The target was YbiH, a TetR-family transcriptional regulator from Enterobacteriaceae, and the sequence used may represent one domain of it. The binding site lay mostly on helices and combined nonpolar side chains with polar and charged neighbours.

Target sequence: MPIFLAKGEKFRPHAEKAERLFSQPAPDRDAIRELILLACKNMIMLLTQEDTVNLSKFISREQLSPTSAYQLVHEQVIDPLHTHLTRLVAAYTGCDANDTRMILHTHALLGEVLAFRLGKETILLRTGWPQFDEEKAELIYQTVTCHIDLILHGLTQRSLD

Starting minibinder, 65 residues: SFEELAAIKKKRIDAFIRKALREGKISPDTAKFLLRQSPVFASLAAVLSPTPEDEDIDEYVAKIE

The predicted pose of the binder on its target:
Amino acid sequence: MPIFLAKGEKFRPHAEKAERLFSQPAPDRDAIRELILLACKNMIMLLTQEDTVNLSKFISREQLSPTSAYQLVHEQVIDPLHTHLTRLVAAYTGCDANDTRMILHTHALLGEVLAFRLGKETILLRTGWPQFDEEKAELIYQTVTCHIDLILHGLTQRSLD
Amino acid sequence: SFEELAAIKKKRIDAFIRKALREGKISPDTAKFLLRQSPVFASLAAVLSPTPEDEDIDEYVAKIE
């Protein structure tokens, strides 16, 4: 059922909500937070599925020894995702989305999600879980949500200084 | 809808993979793998990317074909 849940559920389009939000001169911070968390949830639900394991192996290998295949994946998938999340984080904190520091903060936030993809075997052994399923993916999402809220709050507090 | 957006993203991704193969930028084995993974790529792109501008995907694919 995890594959069906990830692909068969009618996810509300994140991109449509984001585009509407960014058409406003001062987007609501709570709405921005909701979009950041929704993106993270969608990534967690996709990346905990067994049918994404081969994709994850490919991406990890390409990070260490890039080929022209990675440029294609970057242009079509990774760059739009990373750019969009940076725009959301920058909007939340009141910073410039082109600022390298915002790009790095966003990259670190993505690390919260990627830790469960790249460290999956460690987590399975530490927890005794035989695999990730929908219940485990929800637990991972709750953990990541907690961390992301703390990080976003802390980034906002620092920008006030 | 999500399904419609994912189908559009998949067509775009598949066209780029086929173009990269024709141009010798990726191997046939890599192209086969990426084409098998393109539904997952498309789902990721559909849930996480901004809504594409109004674009006739069939026209786009024909252009890069």

Each candidate was made from the best design so far, termed the reference, and compared with it. All structures and outcomes were computed, and none was confirmed by experiment. Mutations always refer to the binder.

## Candidate 1: K25Y

Binder loop residue K25 formed a backbone hydrogen bond to target S68. Of the two designs, the reference and the K25Y variant, the better predicted binder was the reference. The variant could not be placed reliably on the target. Tyrosine can make the same backbone bond, so that contact alone did not explain the loss.

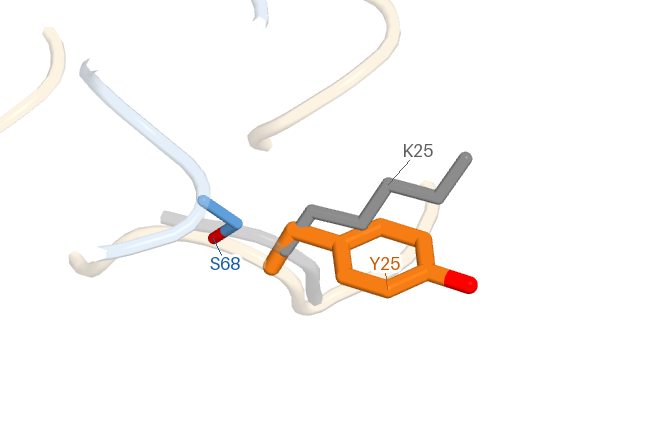
K25Y near target S68, with the old side chain in gray, the new one in orange and target residues in blue. Each close-up shows one of several predicted models, with close polar atoms joined by dashes; the text follows the consensus of the predictions, so the two can differ.

## Candidate 2: T30I

T30, in binder helix 2, only grazed target A69. With T30I in place, predicted binding stayed about level, and the mutation was not kept. Isoleucine brushed target R61 and A69, while the binder shifted and exchanged some contacts elsewhere. The position was probably too peripheral to bury much of the added nonpolar surface.

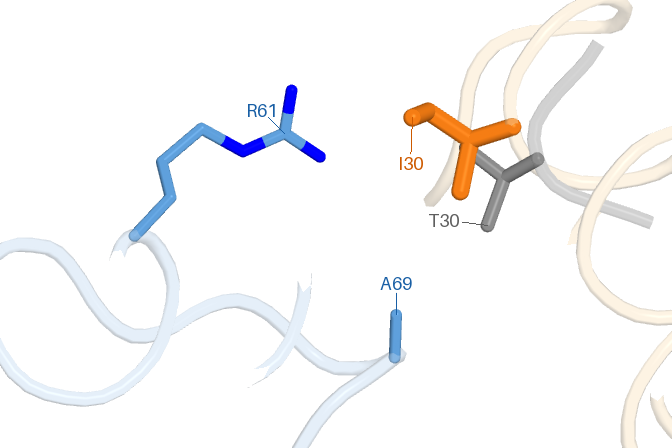
T30I with target R61 and A69.

## Candidate 3: L34W

L34, in binder helix 2, rested against target F58. Under the L34W variant, interaction with the target was predicted to be disfavoured, so leucine stayed. No dependable binding arrangement emerged. The rigid double ring of tryptophan may have been too large for the space beside target F58.

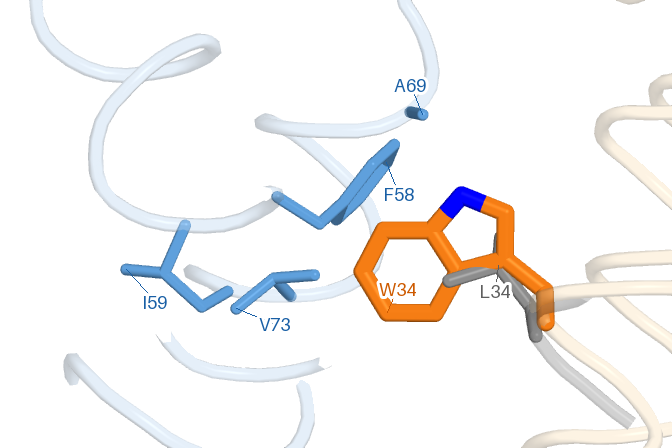
L34W among target F58, I59, A69 and V73.

## Candidate 4: I17E+F33R

I17 in binder helix 1 contacted target L72, and F33 in helix 2 lay against target N54 and F58. For the I17E+F33R variant, the modelled interface bound worse, and both mutations were dropped. The binder's placement became uncertain. Burying charges where nonpolar side chains had been was probably costly, although this comparison could not divide the loss between the mutations.

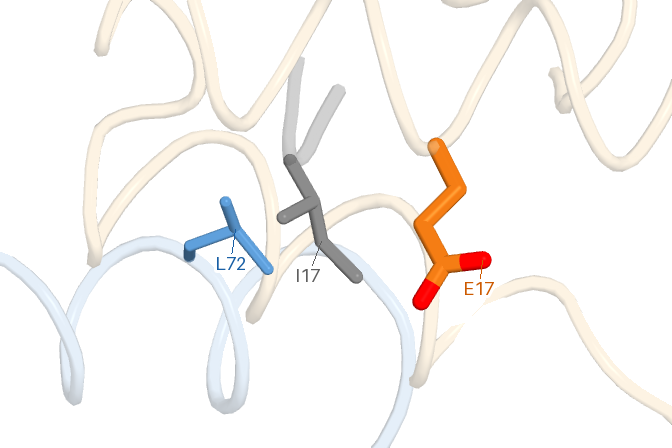
I17E beside target L72.

## Candidate 5: K63D

K63, in binder helix 3, had no persistent contact with the target. Between the reference and the K63D variant, neither was clearly the better predicted binder, so the reference stood. Aspartate also stayed clear of the target, which probably explains why reversing the charge mattered so little.

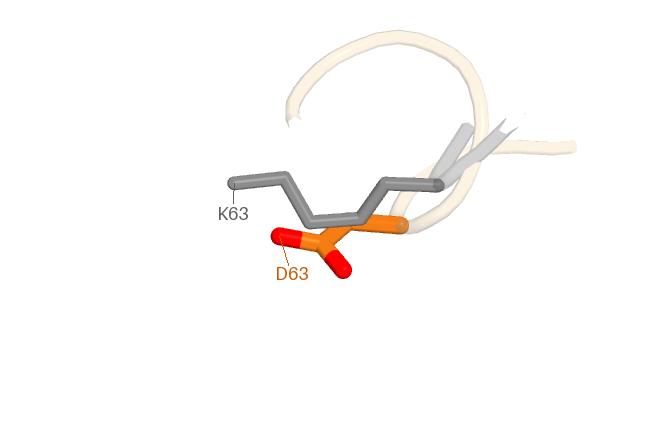
K63D, with no target residue near enough to be drawn.

## Candidate 6: L48V

L48, in the binder loop after helix 2, contacted target A39, M43 and L81. With L48V in place, predicted binding rose, and this candidate became the reference. Valine kept the contact with target L81 but met P80 and H84 in place of A39 and M43. Its shorter, branched side chain may have seated the loop more comfortably against that stretch of target helix.

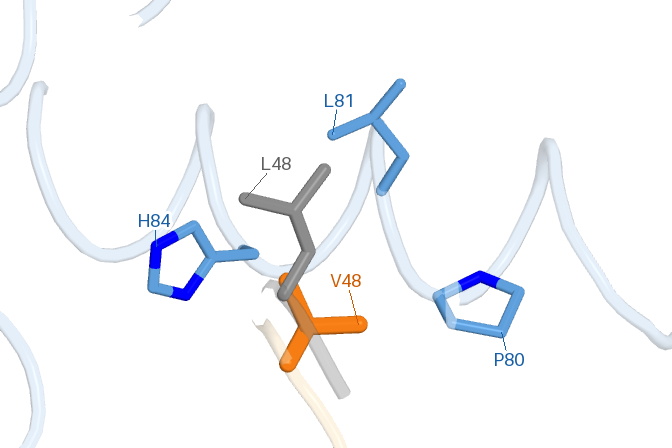
L48V with target P80, L81 and H84.

## Candidate 7: L44W

In the new reference, L44 of binder helix 2 touched target F11 and V77. The L44W mutation was predicted to disfavour the interaction and was not retained. Tryptophan kept both partners and also reached target K7, G8 and L81. However, the binder moved and, despite gains elsewhere, its F2 lost target F11 and its F16 lost target Q76. Making room for the ring apparently cost more than the new contacts returned.

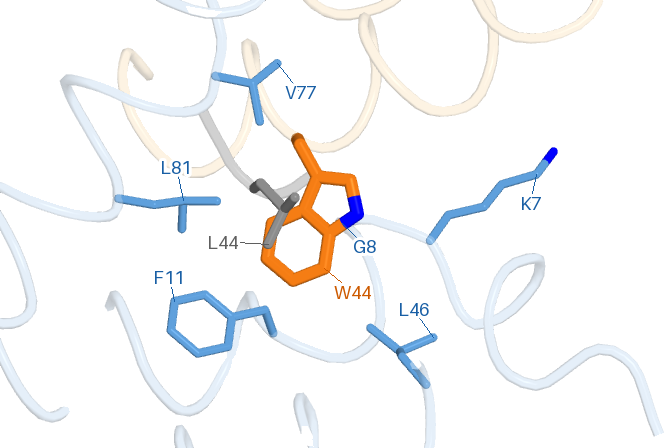
L44W among target K7, G8, F11, L46, V77 and L81.

## Candidate 8: L44Y

Tyrosine replaced the same binder leucine, which lay against target F11 and V77. For the L44Y variant, the interface was computed to bind worse, and leucine remained. Tyrosine made only glancing contact with target N42 and V77, and the binder shifted. As with tryptophan, a flat aromatic ring seemed to fit this space less well than a smaller aliphatic side chain.

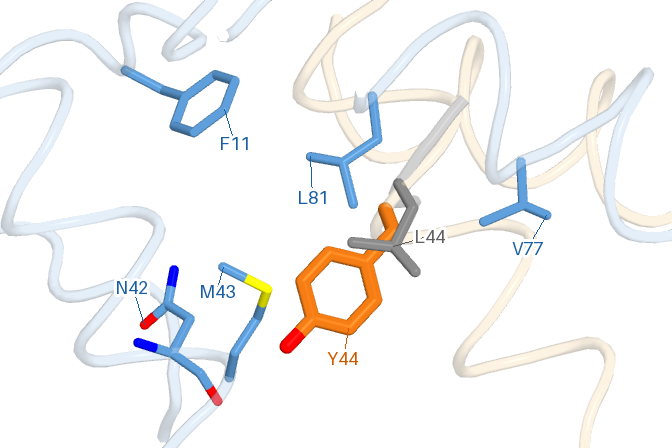
L44Y with target F11, N42, M43, V77 and L81.

## Candidate 9: F33R

F33 of binder helix 2 covered target N54, L55 and F58. Of the reference and the F33R variant, the reference was expected to bind better and was kept. Arginine ended up near target R61, and the binder shifted, making other contacts while its V47 left target F11. Lost aromatic packing and repulsion between positive charges were the likely causes. F33R was thus unfavourable even without I17E.

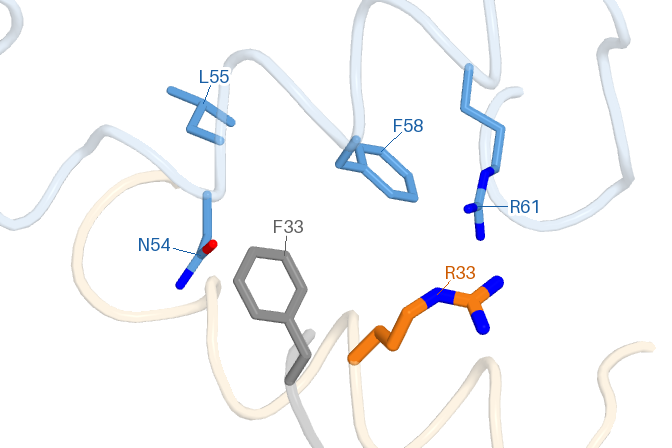
F33R near target N54, L55, F58 and R61.

## Candidate 10: F2L+L44F

F2 in binder helix 1 contacted target F11 and R12, while binder L44 touched target F11 and V77. With F2L+L44F in place, predicted binding fell, and the pair was set aside. Binder L2 met target L5, G8 and R12, and binder F44 met target F4, M43 and L46. Both positions had left target F11, which may have contributed, but their separate effects were unresolved.

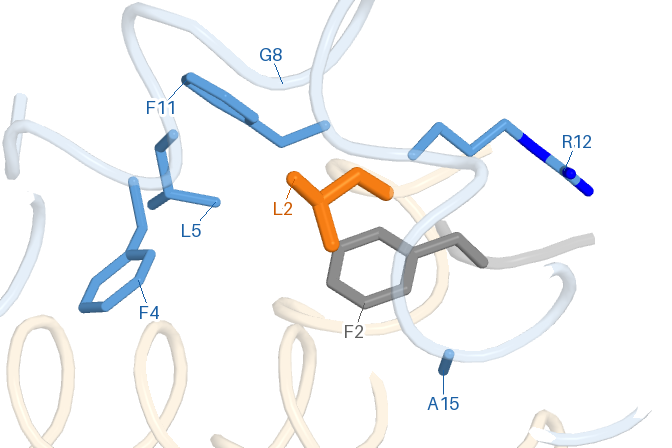
F2L with target F4, L5, G8, F11, R12 and A15.

## Candidate 11: F2I+P39W

Binder F2 rested on target F11 and R12, whereas P39 in binder helix 2 had no lasting target contact. Under the F2I+P39W variant, the modelled interaction was disfavoured, leaving the reference unchanged. The complex was too uncertain for contacts to be assigned. Removal of the ring at position 2, added bulk at position 39, or both could have been responsible.

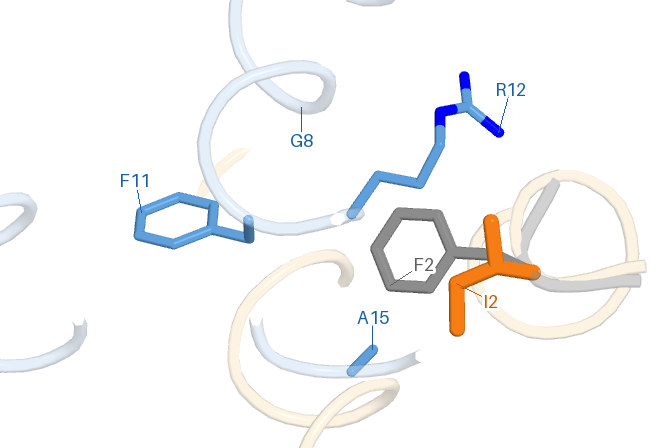
F2I near target G8, F11, R12 and A15.

## Candidate 12: V47M

V47, at the end of binder helix 2, contacted target F11 and H14. For the V47M variant, the interface was predicted to bind far better, and the mutation joined L48V in the reference. Methionine touched the same target residues, so a change of partners did not explain the large gain. Its longer, flexible side chain may have filled the space beside those rings more closely.

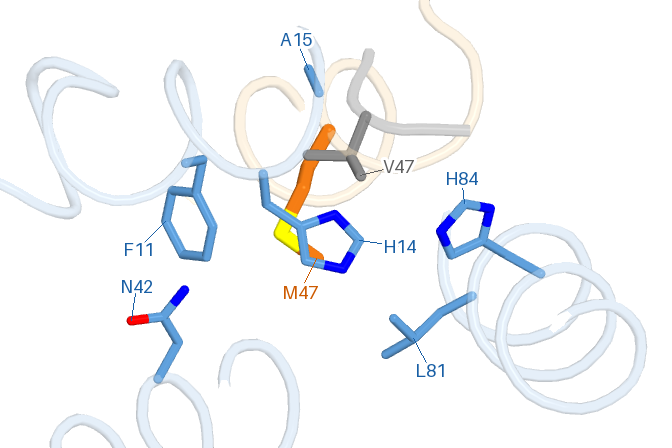
V47M among target F11, H14, A15, N42, L81 and H84.

## Candidate 13: A20Y+S49P

A20 in binder helix 1 made no consistent target contact, and binder loop residue S49 only skimmed target P80. Of the reference and the A20Y+S49P variant, the variant was by far the better predicted binder, and both mutations were carried forward.

Binder Y20 lay against target S68 and L72 and hydrogen-bonded to E75, while binder P49 met target E19 and H84. Among other changes, binder S1 gained a backbone hydrogen bond to target E16. Tyrosine probably spanned a gap that alanine could not, and proline may have stiffened the loop in a useful shape. Neither was tested alone, so the gain belonged to the pair.

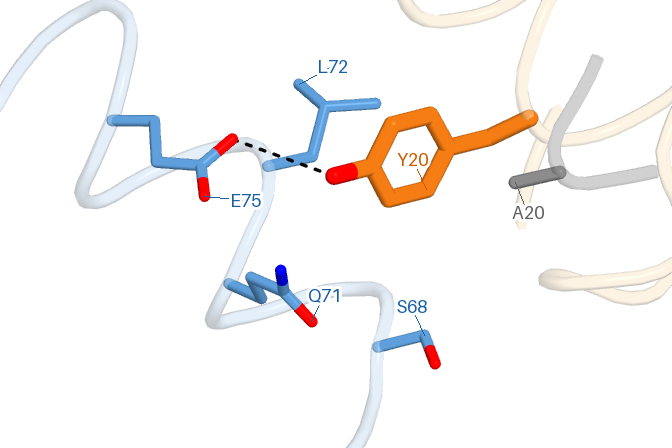
A20Y with target S68, Q71, L72 and E75.

## Candidate 14: I26N

Binder loop residue I26 sat against target S68 and A69. With I26N in place, predicted binding fell sharply, and isoleucine was retained. Asparagine held no stable target contact. The binder moved and found other partners, but lost the hydrogen bonds from its S1 and R12 to target E16 and Q76, as well as the contact between its F2 and target F11. The nonpolar isoleucine probably helped hold the whole binder in register.

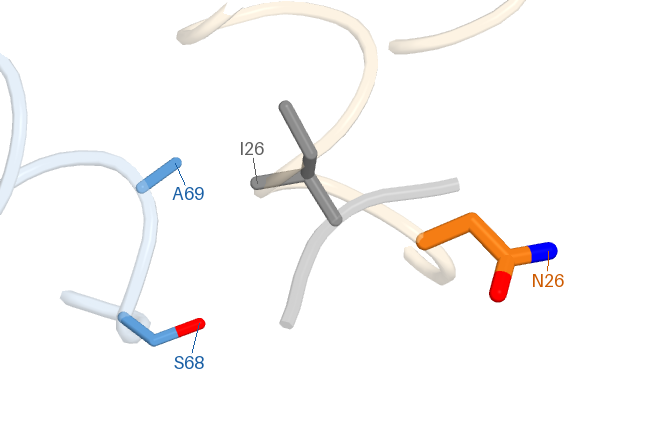
I26N beside target S68 and A69.

## Candidate 15: F41Y+L44F

In binder helix 2, F41 contacted target L55, V73 and V77, and L44 now touched target L46, V77 and L81. Together, F41Y+L44F were predicted to disfavour the interaction, and neither was adopted. Binder Y41 kept the same partners, while F44 met target M43, L46, L47 and L81. Losses elsewhere included the contacts of binder S1 and F2 with target E16 and F11. A hydroxyl in nonpolar surroundings or crowding at position 44 could each have been the cause.

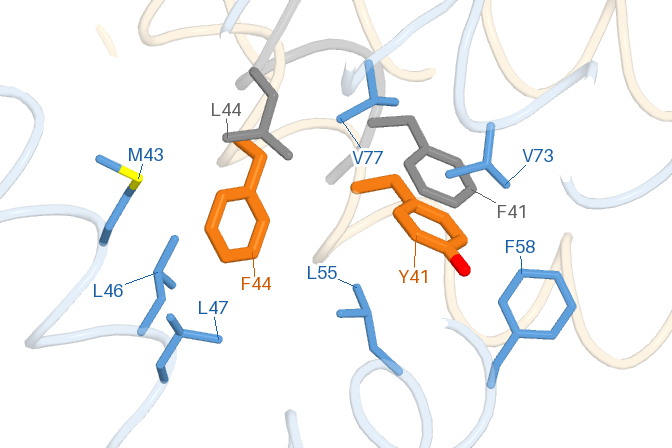
F41Y+L44F among target M43, L46, L47, L55, F58, V73 and V77.

## Candidate 16: I13L

I13, in binder helix 1, touched target V77. For the I13L variant, the modelled interface bound about as well as before, and the reference was kept. Leucine contacted target Q76 and V77, with some packing redistributed elsewhere. The two equally sized nonpolar side chains appeared interchangeable here.

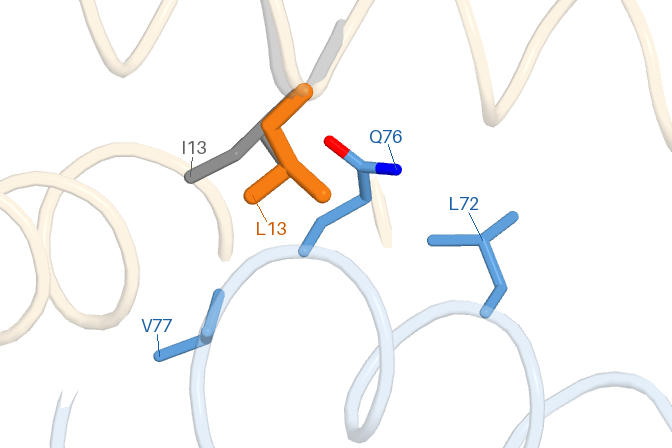
I13L with target L72, Q76 and V77.

## The final design and what the target favoured

The best design overall was candidate 13, which carried A20Y+V47M+L48V+S49P. Its interface was modelled with confidence, and its predicted binding was far better than that of the start.

Final sequence: SFEELAAIKKKRIDAFIRKYLREGKISPDTAKFLLRQSPVFASLAAMVPPTPEDEDIDEYVAKIE

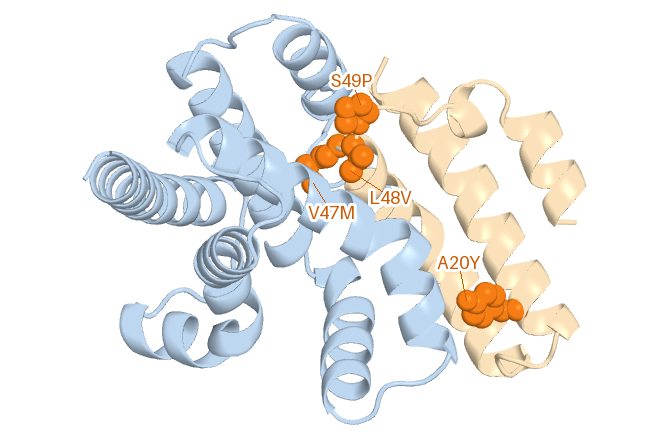
The whole final complex, with the target in pale blue, the binder in pale orange and side chains that differ from the start as orange spheres.

The predictions favoured a nonpolar core on binder helix 2: F33 and L34 against target F58, F41 against target L55, V73 and V77, and leucine at position 44. Side-chain size had to suit each position. The longer methionine was preferred at binder position 47, where it finally met target H14, A39, N42, M43 and L81, whereas the shorter valine was preferred at 48.

Around this core, binder F16 and I17 covered target L72, nonpolar I26 rested on target S68 and A69, and position 13 accepted isoleucine or leucine. Binder Y20 and P49 were favoured as a pair, extending the interface to target E75 and E19.

The predictions argued against aromatic residues at binder position 44, tryptophan at 34, tyrosine at 25, arginine at 33 and especially asparagine at 26. They also supported keeping binder F2, I17 and F41, though less firmly, because these were changed only alongside other mutations.